The target is a bacterial BFN domain-containing protein.

Target sequence: MRIQMELARILIRELNPAQLIELREVGVDAAHARSFPILIGIAEAIAIDRRLSGVEIGRPMTHDLLANTIEQLGASLDSIAITEIIDGTFYALLNLTDNTGRQIDIDARPSDAIALGIAGDVPIFVDESVIAHATLPPMDGFGRPEDFES

Starting minibinder sequence: MSKEEKKRILLRLMEDSYYDMLLSTIELNLARDRGEKEKAKELEKQVERAIEAYKFLAEEYKKLQ

Structure prediction before any mutation:
């Protein structure tokens, strides 16, 4: 069973070798919404952050180019699925519909899939087994950092 | 130091503590997957300490509200 999740935050620590993204369950009370982190590289974190923010830089970066290529071929990116975690590595699929209406699934790293889909609000689905494996401990009445900004 | 400066410092510390908690959780899950029982026990304590640190900082932030 696959659960719809959303990108909750990007955690960039320039002095650290790895960066983090956090995915969080959609449509569930904040106190009960499950979430889990994924380690990604700095280049991937910047790509996700830039495309999320809508910052234009004049020349297409790799994920912009890929999105344009998909569109120019008459295809659409319908959803992203995170399907497995094996020895700390997460596996994802791009769920495409081609120009004849056929469905195509393409293997991708979660970081690239999210970078590609984030600008278009492409839904992210995560297999229940992945969530169950990776879910953070409950915070029991304590909010996440963004909850204190208001 | 102003109240606003204290709030910004605390929020930054909370974000760092939250990052540490997430990273420690990843390391714990990996250690459990690999059957590294002693490392997992050490990481469990590390996760607990990160949660406690975050809770402390959040309480300090609330005092400034």
């Amino acid at each position: 069973m696959r659960i719809q999740m959303e990108l909750a935050r990007i955690l960039i620590r320039e002095l650290n070798p790895a960066q983090l993204i956090e995915l969080r369950e959609v449509g569930v009370d904040a106190a009960h919404a499950r979430s889990f982190p994924i380690l990604i590289g700095i280049a991937e974190a910047i790509a996700i952050d830039r495309r999320l923010s809508g910052v234009e830089i004049g020349r297409p970066m790799t994920h912009d180019l890929l999105a344009n290529t998909i569109e120019q071929l008459g295809a659409s990116l319908d959803s992203i699925a995170i399907t497995e975690i094996i020895d700390g590595t997460f596996y994802a699929l791009l769920n495409l519909t081609d120009n004849t209406g056929r469905q195509i699934d393409i293997d991708a790293r979660p970081s690239d899939a999210i970078a590609l889909g984030i600008a278009g609000d492409v839904p992210i689905f995560v297999d229940e087994s992945v969530i169950a494996h990776a879910t953070l401990p409950p915070m029991d009445g304590f909010g996440r950092p963004e909850d204190f900004e208001s | 130091m102003s109240k606003e400066e204290k709030k910004r410092i605390l929020l930054r510390l909370m974000e760092d503590s939250y990052y540490d908690m997430l990273l420690s959780t990843i390391e714990l899950n990996l250690a459990r997957d690999r059957g590294e029982k002693e490392k997992a026990k050490e990481l469990e304590k590390q996760v607990e300490r990160a949660i406690e640190a975050y809770k402390f900082l959040a309480e300090e932030y609330k005092k400034l509200q």

Every structure and every effect on binding described here is a prediction, drawn from evaluating computer-modelled interfaces rather than from measurement.

In the first round, D16I+L30Q scored below the starting design. The binder's D16 had formed a salt bridge with target R13, which isoleucine, having no charge, could only graze. Binder L30 had rested against target D87, whereas glutamine just brushed G88. Either loss could have contributed.

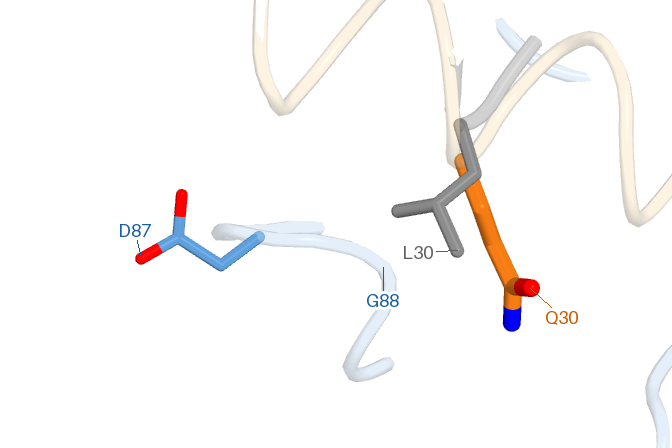
L30Q is shown near target D87 and G88, with the old side chain gray, the new one orange and the target's residues blue. The close-ups each come from a single predicted structure, whose polar contacts are dashed; a bond that most other predictions lack is treated as absent in the text.

Round two tried E15Q+Y19E+A58R, which also ranked worse than the start. The binder's Y19 had lain against target R13, N16 and L20, hydrogen bonding to N16 and the backbone of A18. Glutamate gave all that up for a contact with target L11. Binder Q15 lost a backbone hydrogen bond to target R13, and the salt bridges to target R13 and D87 disappeared. A new hydrogen bond from binder R58 to the backbone of target F142 apparently could not compensate.

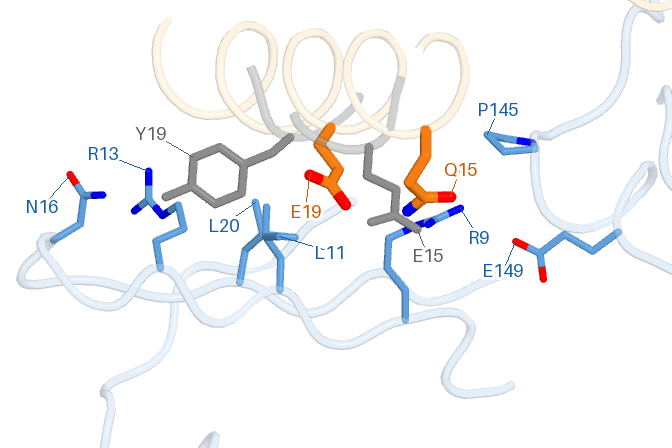
Y19E and E15Q are shown with target L11, R13, N16, L20, P145 and E149.

With L11I+E15D+T25A+Y61K in round three, the modelled interface improved. On the binder's first helix, E15 had sat near the like charge of target E149. The shorter aspartate avoided it, kept the backbone hydrogen bond to target R13, and added a salt bridge to R13 and contact with F148. Binder I11 reached target F148 and S150, while A25 and K61 made fewer contacts than their predecessors. Better charge pairing plausibly helped, but the pose also shifted, so no single mutation could be credited. All four were carried forward in the best design so far.

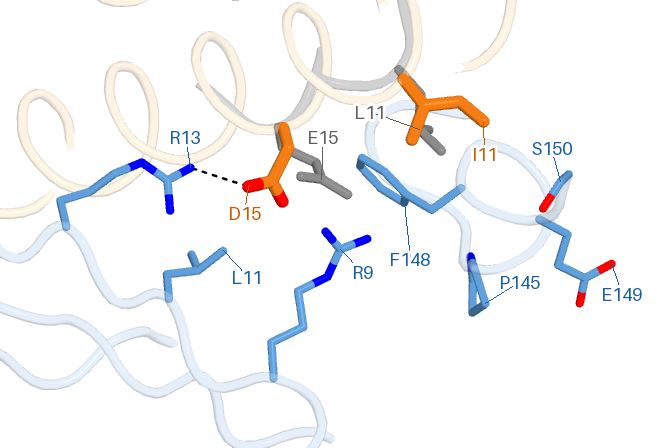
E15D and L11I are shown with target R13, F148, E149 and S150.

Round four, Y19W+M21Y+L30Q, scored far below that design. Tryptophan at binder position 19 still covered target R13 and L20, but lacking tyrosine's hydroxyl, it made neither hydrogen bond. Binder Y21 gained a hydrogen bond to the backbone of target P137, while Q30 slid from target D87 to G88. Binder D15 also lost its backbone hydrogen bond to target R13.

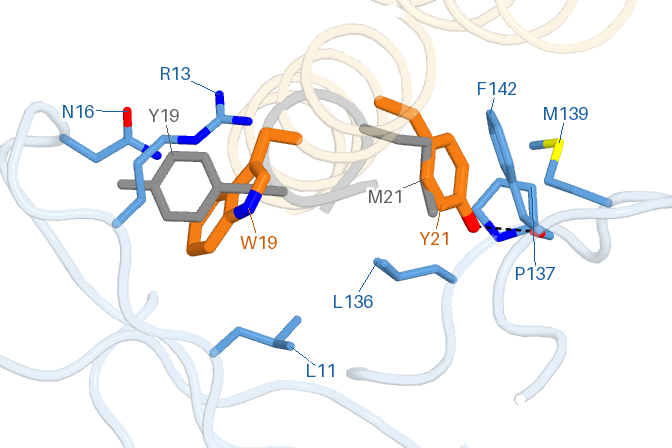
Y19W and M21Y are shown with target L11, R13, N16, L136, P137 and M139.

The modelled interface deteriorated in round five, with Y19W+E59R+K62R. The binder's tryptophan touched more target residues than tyrosine had, yet again missed the hydrogen bonds to N16 and A18. On the binder's second helix, R59 found no stable partner, and R62 came near target R144, a potentially repulsive pairing.

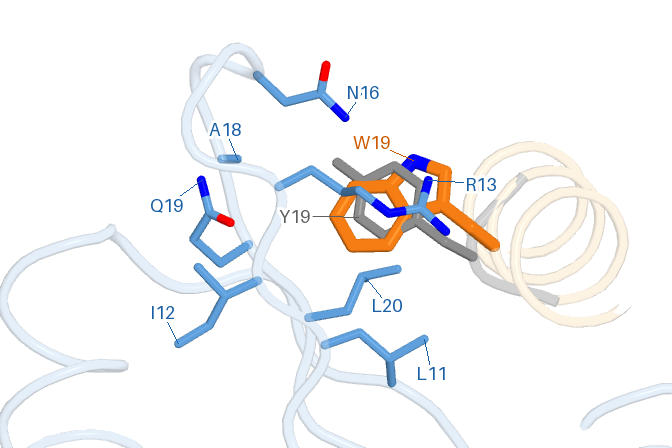
Y19W is shown with target L11, R13, N16, A18, Q19 and L20.

Y19W+Y54F, in round six, ranked far worse than the best design so far. Binder F54 kept tyrosine's contacts with target F142, G143, D147 and F148, but not its hydrogen bond to D147. Binder W19 lacked its predecessor's hydrogen bonds as well, and binder Y18 no longer packed against target E22. Both mutations removed a hydroxyl, and this round could not separate their effects.

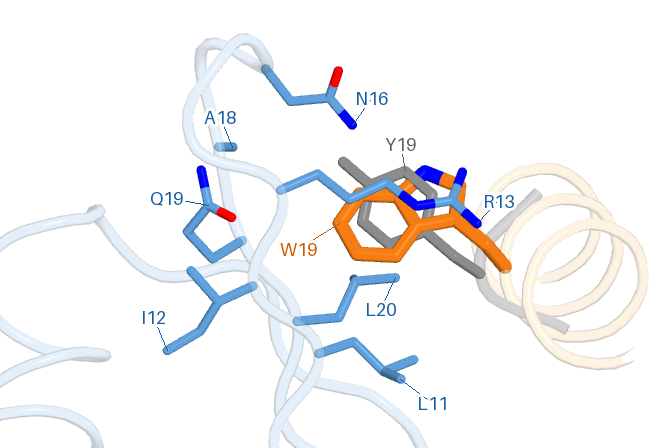
Y19W is shown beside target R13, N16, A18 and L20.

In round seven, D15R+I26M+D33V scored far below the best design so far. Arginine reversed the charge at binder position 15, removing the salt bridge to target R13. Valine could not reproduce binder D33's hydrogen bond to target H133. Binder M26 kept isoleucine's contacts with target P37 and L39 and added L20, so the lost polar pairings seemed the likelier cause.

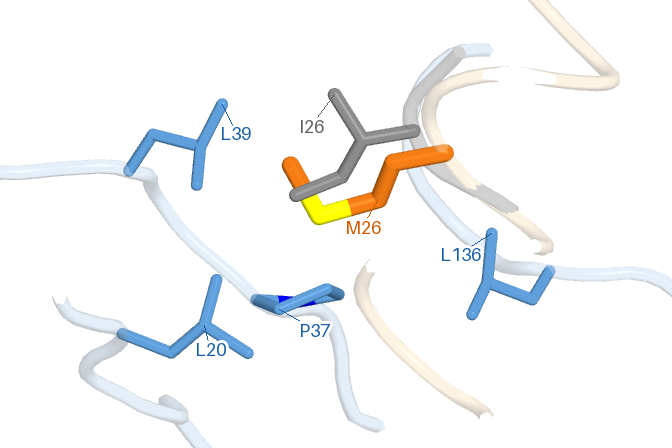
I26M is shown with target L20, P37, L39 and L136.

Round eight brought Y19W+A25T, and the design ranked worse. Threonine at binder position 25 restored packing against target L136, but binder W19 again lacked the bonds to target N16 and A18, and binder Y18 left target F142 and G143. Although never tested alone, tryptophan had now accompanied a decline with several different partners, suggesting that this site valued hydrogen bonding over a larger ring.

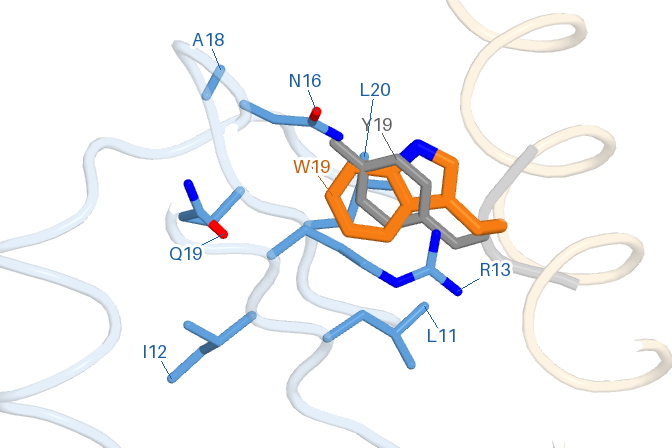
Y19W is shown among target L11, R13, N16, A18 and L20.

M21Y+L22M+K62R, in round nine, scored above the best design so far. Binder M21 had touched target M139 and F142. Tyrosine instead lay along L136, P137 and M139 and hydrogen bonded to the backbone of P137, a useful way to grip a proline-rich loop with few polar side chains. The flexible binder M22 kept leucine's contacts with target L20, P37 and L136 and added E22. Binder R62 had no lasting contact, and D15 lost its salt bridge to target R13. The gain probably came from positions 21 and 22, and all three mutations were kept.

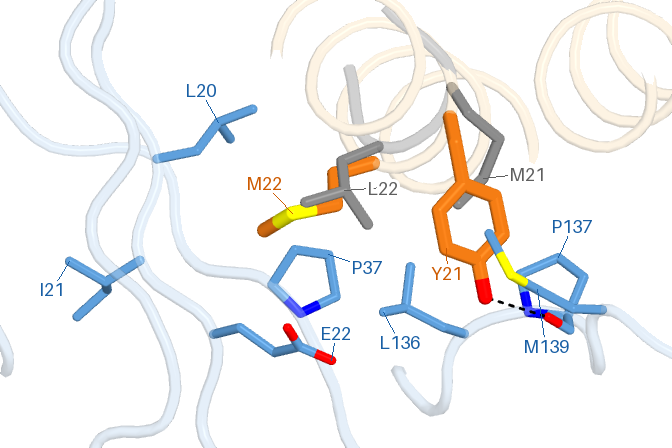
L22M and M21Y are shown with target L20, E22, P37, L136, P137 and M139.

In round ten, M22L+L30Q+E48Q ranked worse than this new design. Returning to leucine at binder position 22 removed the contact with target E22, and binder Q30 again let go of target D87. Binder position 48 had no regular contact either way. The result fitted a preference for methionine, but the mutation at position 30 could equally have explained it.

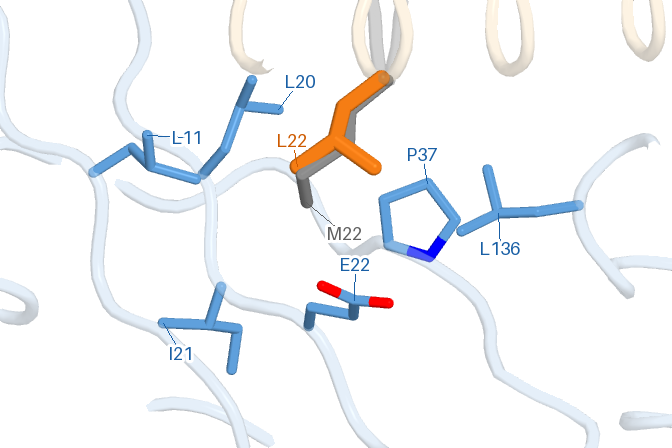
M22L is shown with target L20, E22, P37 and L136.

The modelled interface deteriorated sharply with Y19K+L30A in round eleven. Lysine at binder position 19 retained the hydrogen bond to the backbone of target A18, but lost N16 and L11 and put a positive charge beside target R13. Alanine at binder position 30 no longer reached target D87, and the neighbouring salt bridge from binder R34 to D87 vanished too.

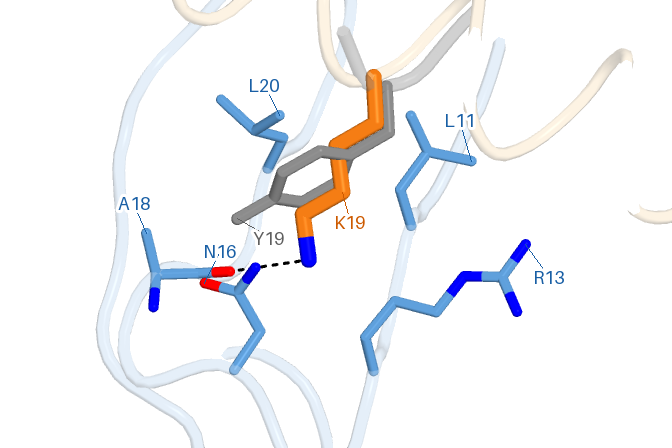
Y19K is shown with target L11, R13, N16, A18 and L20.

Round twelve, I26Q+D33L, also scored far below the best design so far. Binder I26 had covered target P37 and L39, a hydrophobic patch poorly suited to a polar amide, and glutamine held only P37. Leucine at binder position 33, like valine earlier, could not hydrogen bond to target H133. Each side chain seemed to have lost the chemistry its site favored.

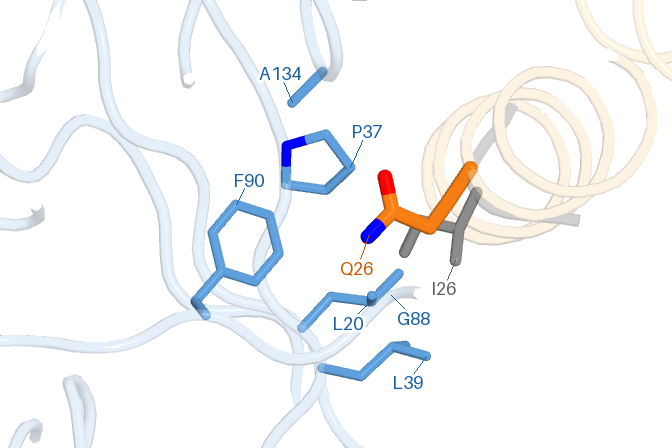
I26Q is shown with target L20, P37 and L39.

For round thirteen, the mutations were Y18W+N29F+Q46K, and the design ranked worse. Binder W18 preserved the hydrogen bond to target E22, exchanging contact with R9 for R144 and P145. Binder F29 touched target A134 and T135 but gave up asparagine's hydrogen bond to the backbone of H133, possibly the costlier change. Binder position 46 stayed out of the interface.

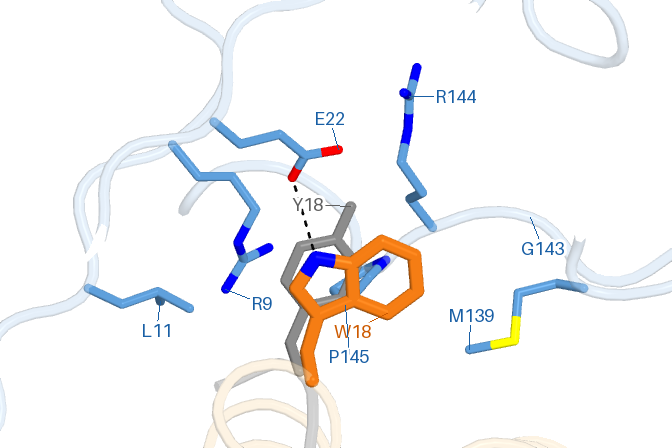
Y18W is shown with target R9, L11, E22, M139, R144 and P145.

Y18M+L30V+K55R, in round fourteen, scored about level with the best design so far and was not kept. Binder M18 still packed against target R9, L11 and M139, without the hydrogen bond to E22. Binder V30 only skimmed target D87 and G88, and R55 kept a hydrogen bond to the backbone of target M139 but lost the salt bridge to D140. Binder L23 gained contact with target L39. The contacts did not fully explain why these losses were tolerated, though hydrophobic bulk may have sufficed at position 18.

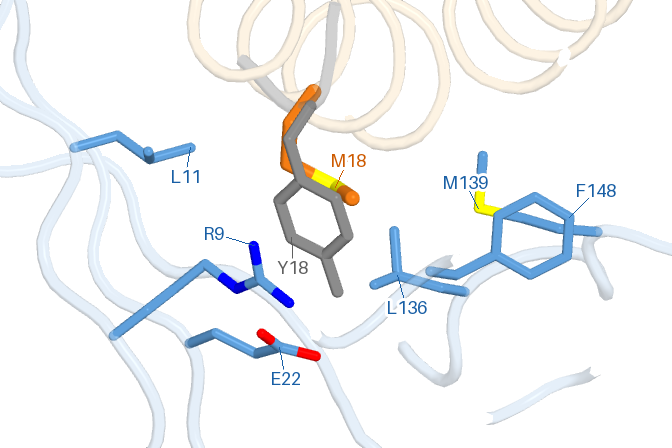
Y18M is shown with target R9, L11, E22 and M139.

With L30F+E48A+I51L+R62Y in round fifteen, the modelled interface deteriorated. Binder L51 touched target M139 as isoleucine had, and binder positions 48 and 62 had no stable contacts before or after. The clearest change was at binder F30, which moved from target D87 to G88 as the salt bridge from binder R34 disappeared. The larger ring may have disturbed that pairing.

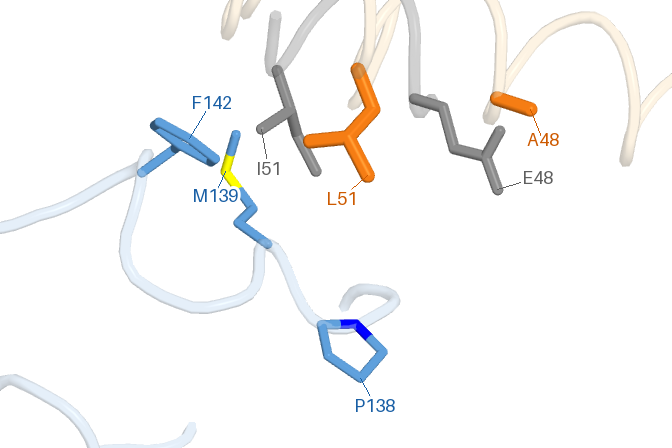
I51L and E48A are shown with target P138, M139 and F142.

Round sixteen, Y19Q+L23F+L30W+E48I, ranked far worse. The binder could not be placed reliably on the target, so there were no new contacts to interpret. Removing the ring at binder position 19 while enlarging positions 23 and 30 may have spoiled the fit, but that remained conjecture.

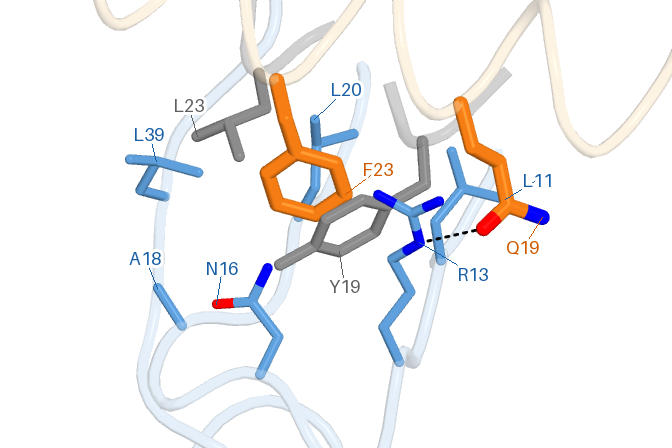
Y19Q and L23F are shown with target L11, R13, N16, A18, L20 and L39.

In round seventeen, Y18K+L30F+E52K+K55R scored far below the best design so far. Unlike methionine, lysine at binder position 18 lost target L11 and M139 as well as E22, and it placed a like charge beside target R9. Binder F30 again moved to target G88, R55 scarcely reached the target, and K52 found no partner. The pose shifted, and binder N29 and R34 lost their bonds to target H133 and D87. Charge repulsion may have contributed to this wider disruption.

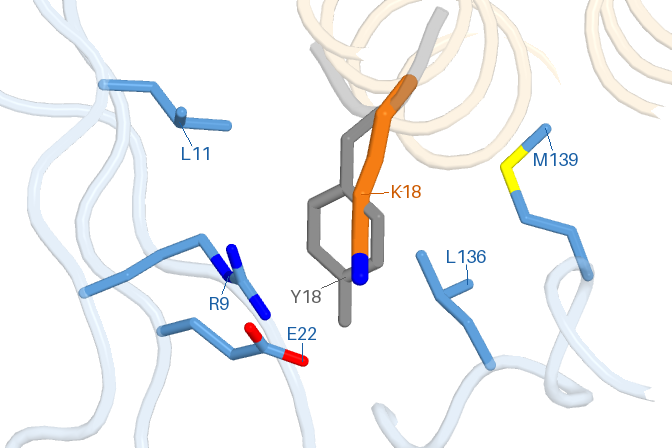
Y18K is shown with target R9, L11, E22 and M139.

D33E+Y54N, in round eighteen, likewise ranked far worse. Binder E33 kept the hydrogen bond to target H133, but nearby binder N29 lost its bond to that residue's backbone. Binder N54 still touched target M139 and added G143, while binder K55 stopped packing against M139. These modest changes hardly explained so large a drop, though asparagine offered much less nonpolar surface than tyrosine.

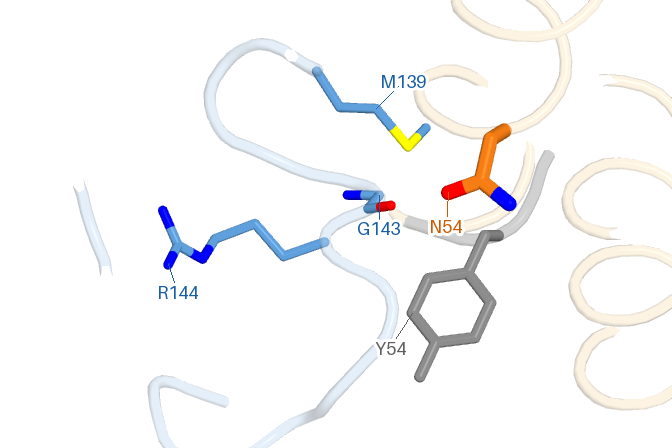
Y54N is shown with target M139, G143 and R144.

In round nineteen, I11L+Y54F scored above the best design so far, and both mutations were kept. Binder I11 had by then lost steady contact, whereas the restored leucine met target F148, E149 and S150. Binder Y54 had touched only target M139, while phenylalanine also reached F142, G143, D147 and F148, and binder E59 gained contact with F142. Both mutations thus seemed to help hold the target's C-terminal stretch. Y54F had been part of the steep decline in round six, but with Y19W and on an earlier design.

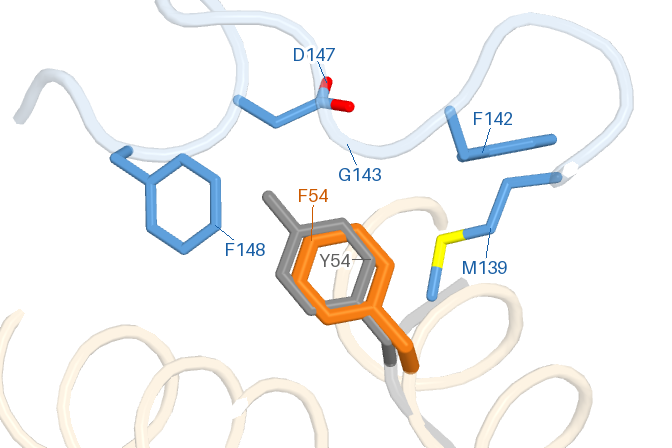
Y54F is shown with target M139, F142, G143, D147 and F148.

That design was the best overall, ranking far better than the start with a confidently predicted interface. It carried E15D+M21Y+L22M+T25A+Y54F+Y61K+K62R.

Final minibinder sequence: MSKEEKKRILLRLMDDSYYDYMLSAIELNLARDRGEKEKAKELEKQVERAIEAFKFLAEEKRKLQ

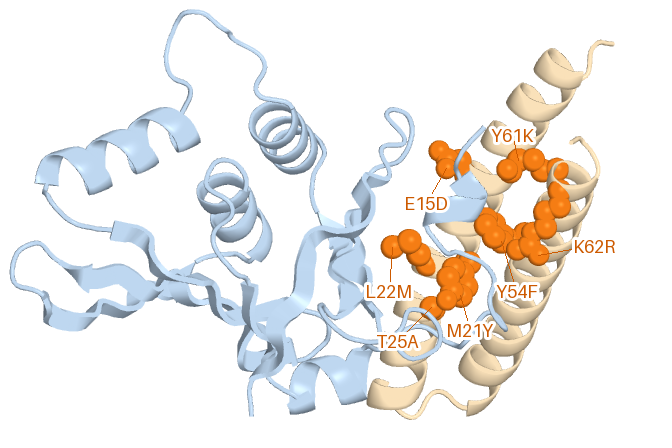
The whole final complex is shown with the target pale blue, the binder pale orange and the side chains that differ from the start as orange spheres.

Taken together, the predictions favored a first helix with hydrophobic packing flanked by specific polar contacts, although no mutation was tested alone. At one end, they favored binder D15 and D16 beside target R13, and Y19 hydrogen bonding to target N16 and A18. In the middle, they favored an aromatic or hydrophobic binder residue 18, Y21 along target L136, P137 and M139, and hydrophobic M22 and I26 over target L20, P37 and L39. At the other end, binder N29 and D33 held target H133, while L30 and R34 met target D87. The target's C-terminal stretch suited nonpolar partners, binder L11 and F54, with binder K55 and R62 forming salt bridges to target D140 and D147 in the final model.

The predictions argued against positive charges at binder positions 15, 18 and 19, near target R9 and R13, and against any tested replacement of Y19. Designs also fared worse with polar residues at binder positions 26 or 54, with hydrophobic residues in place of the hydrogen bonding ones at 16, 29 or 33, and with glutamine, alanine or a large ring at 30.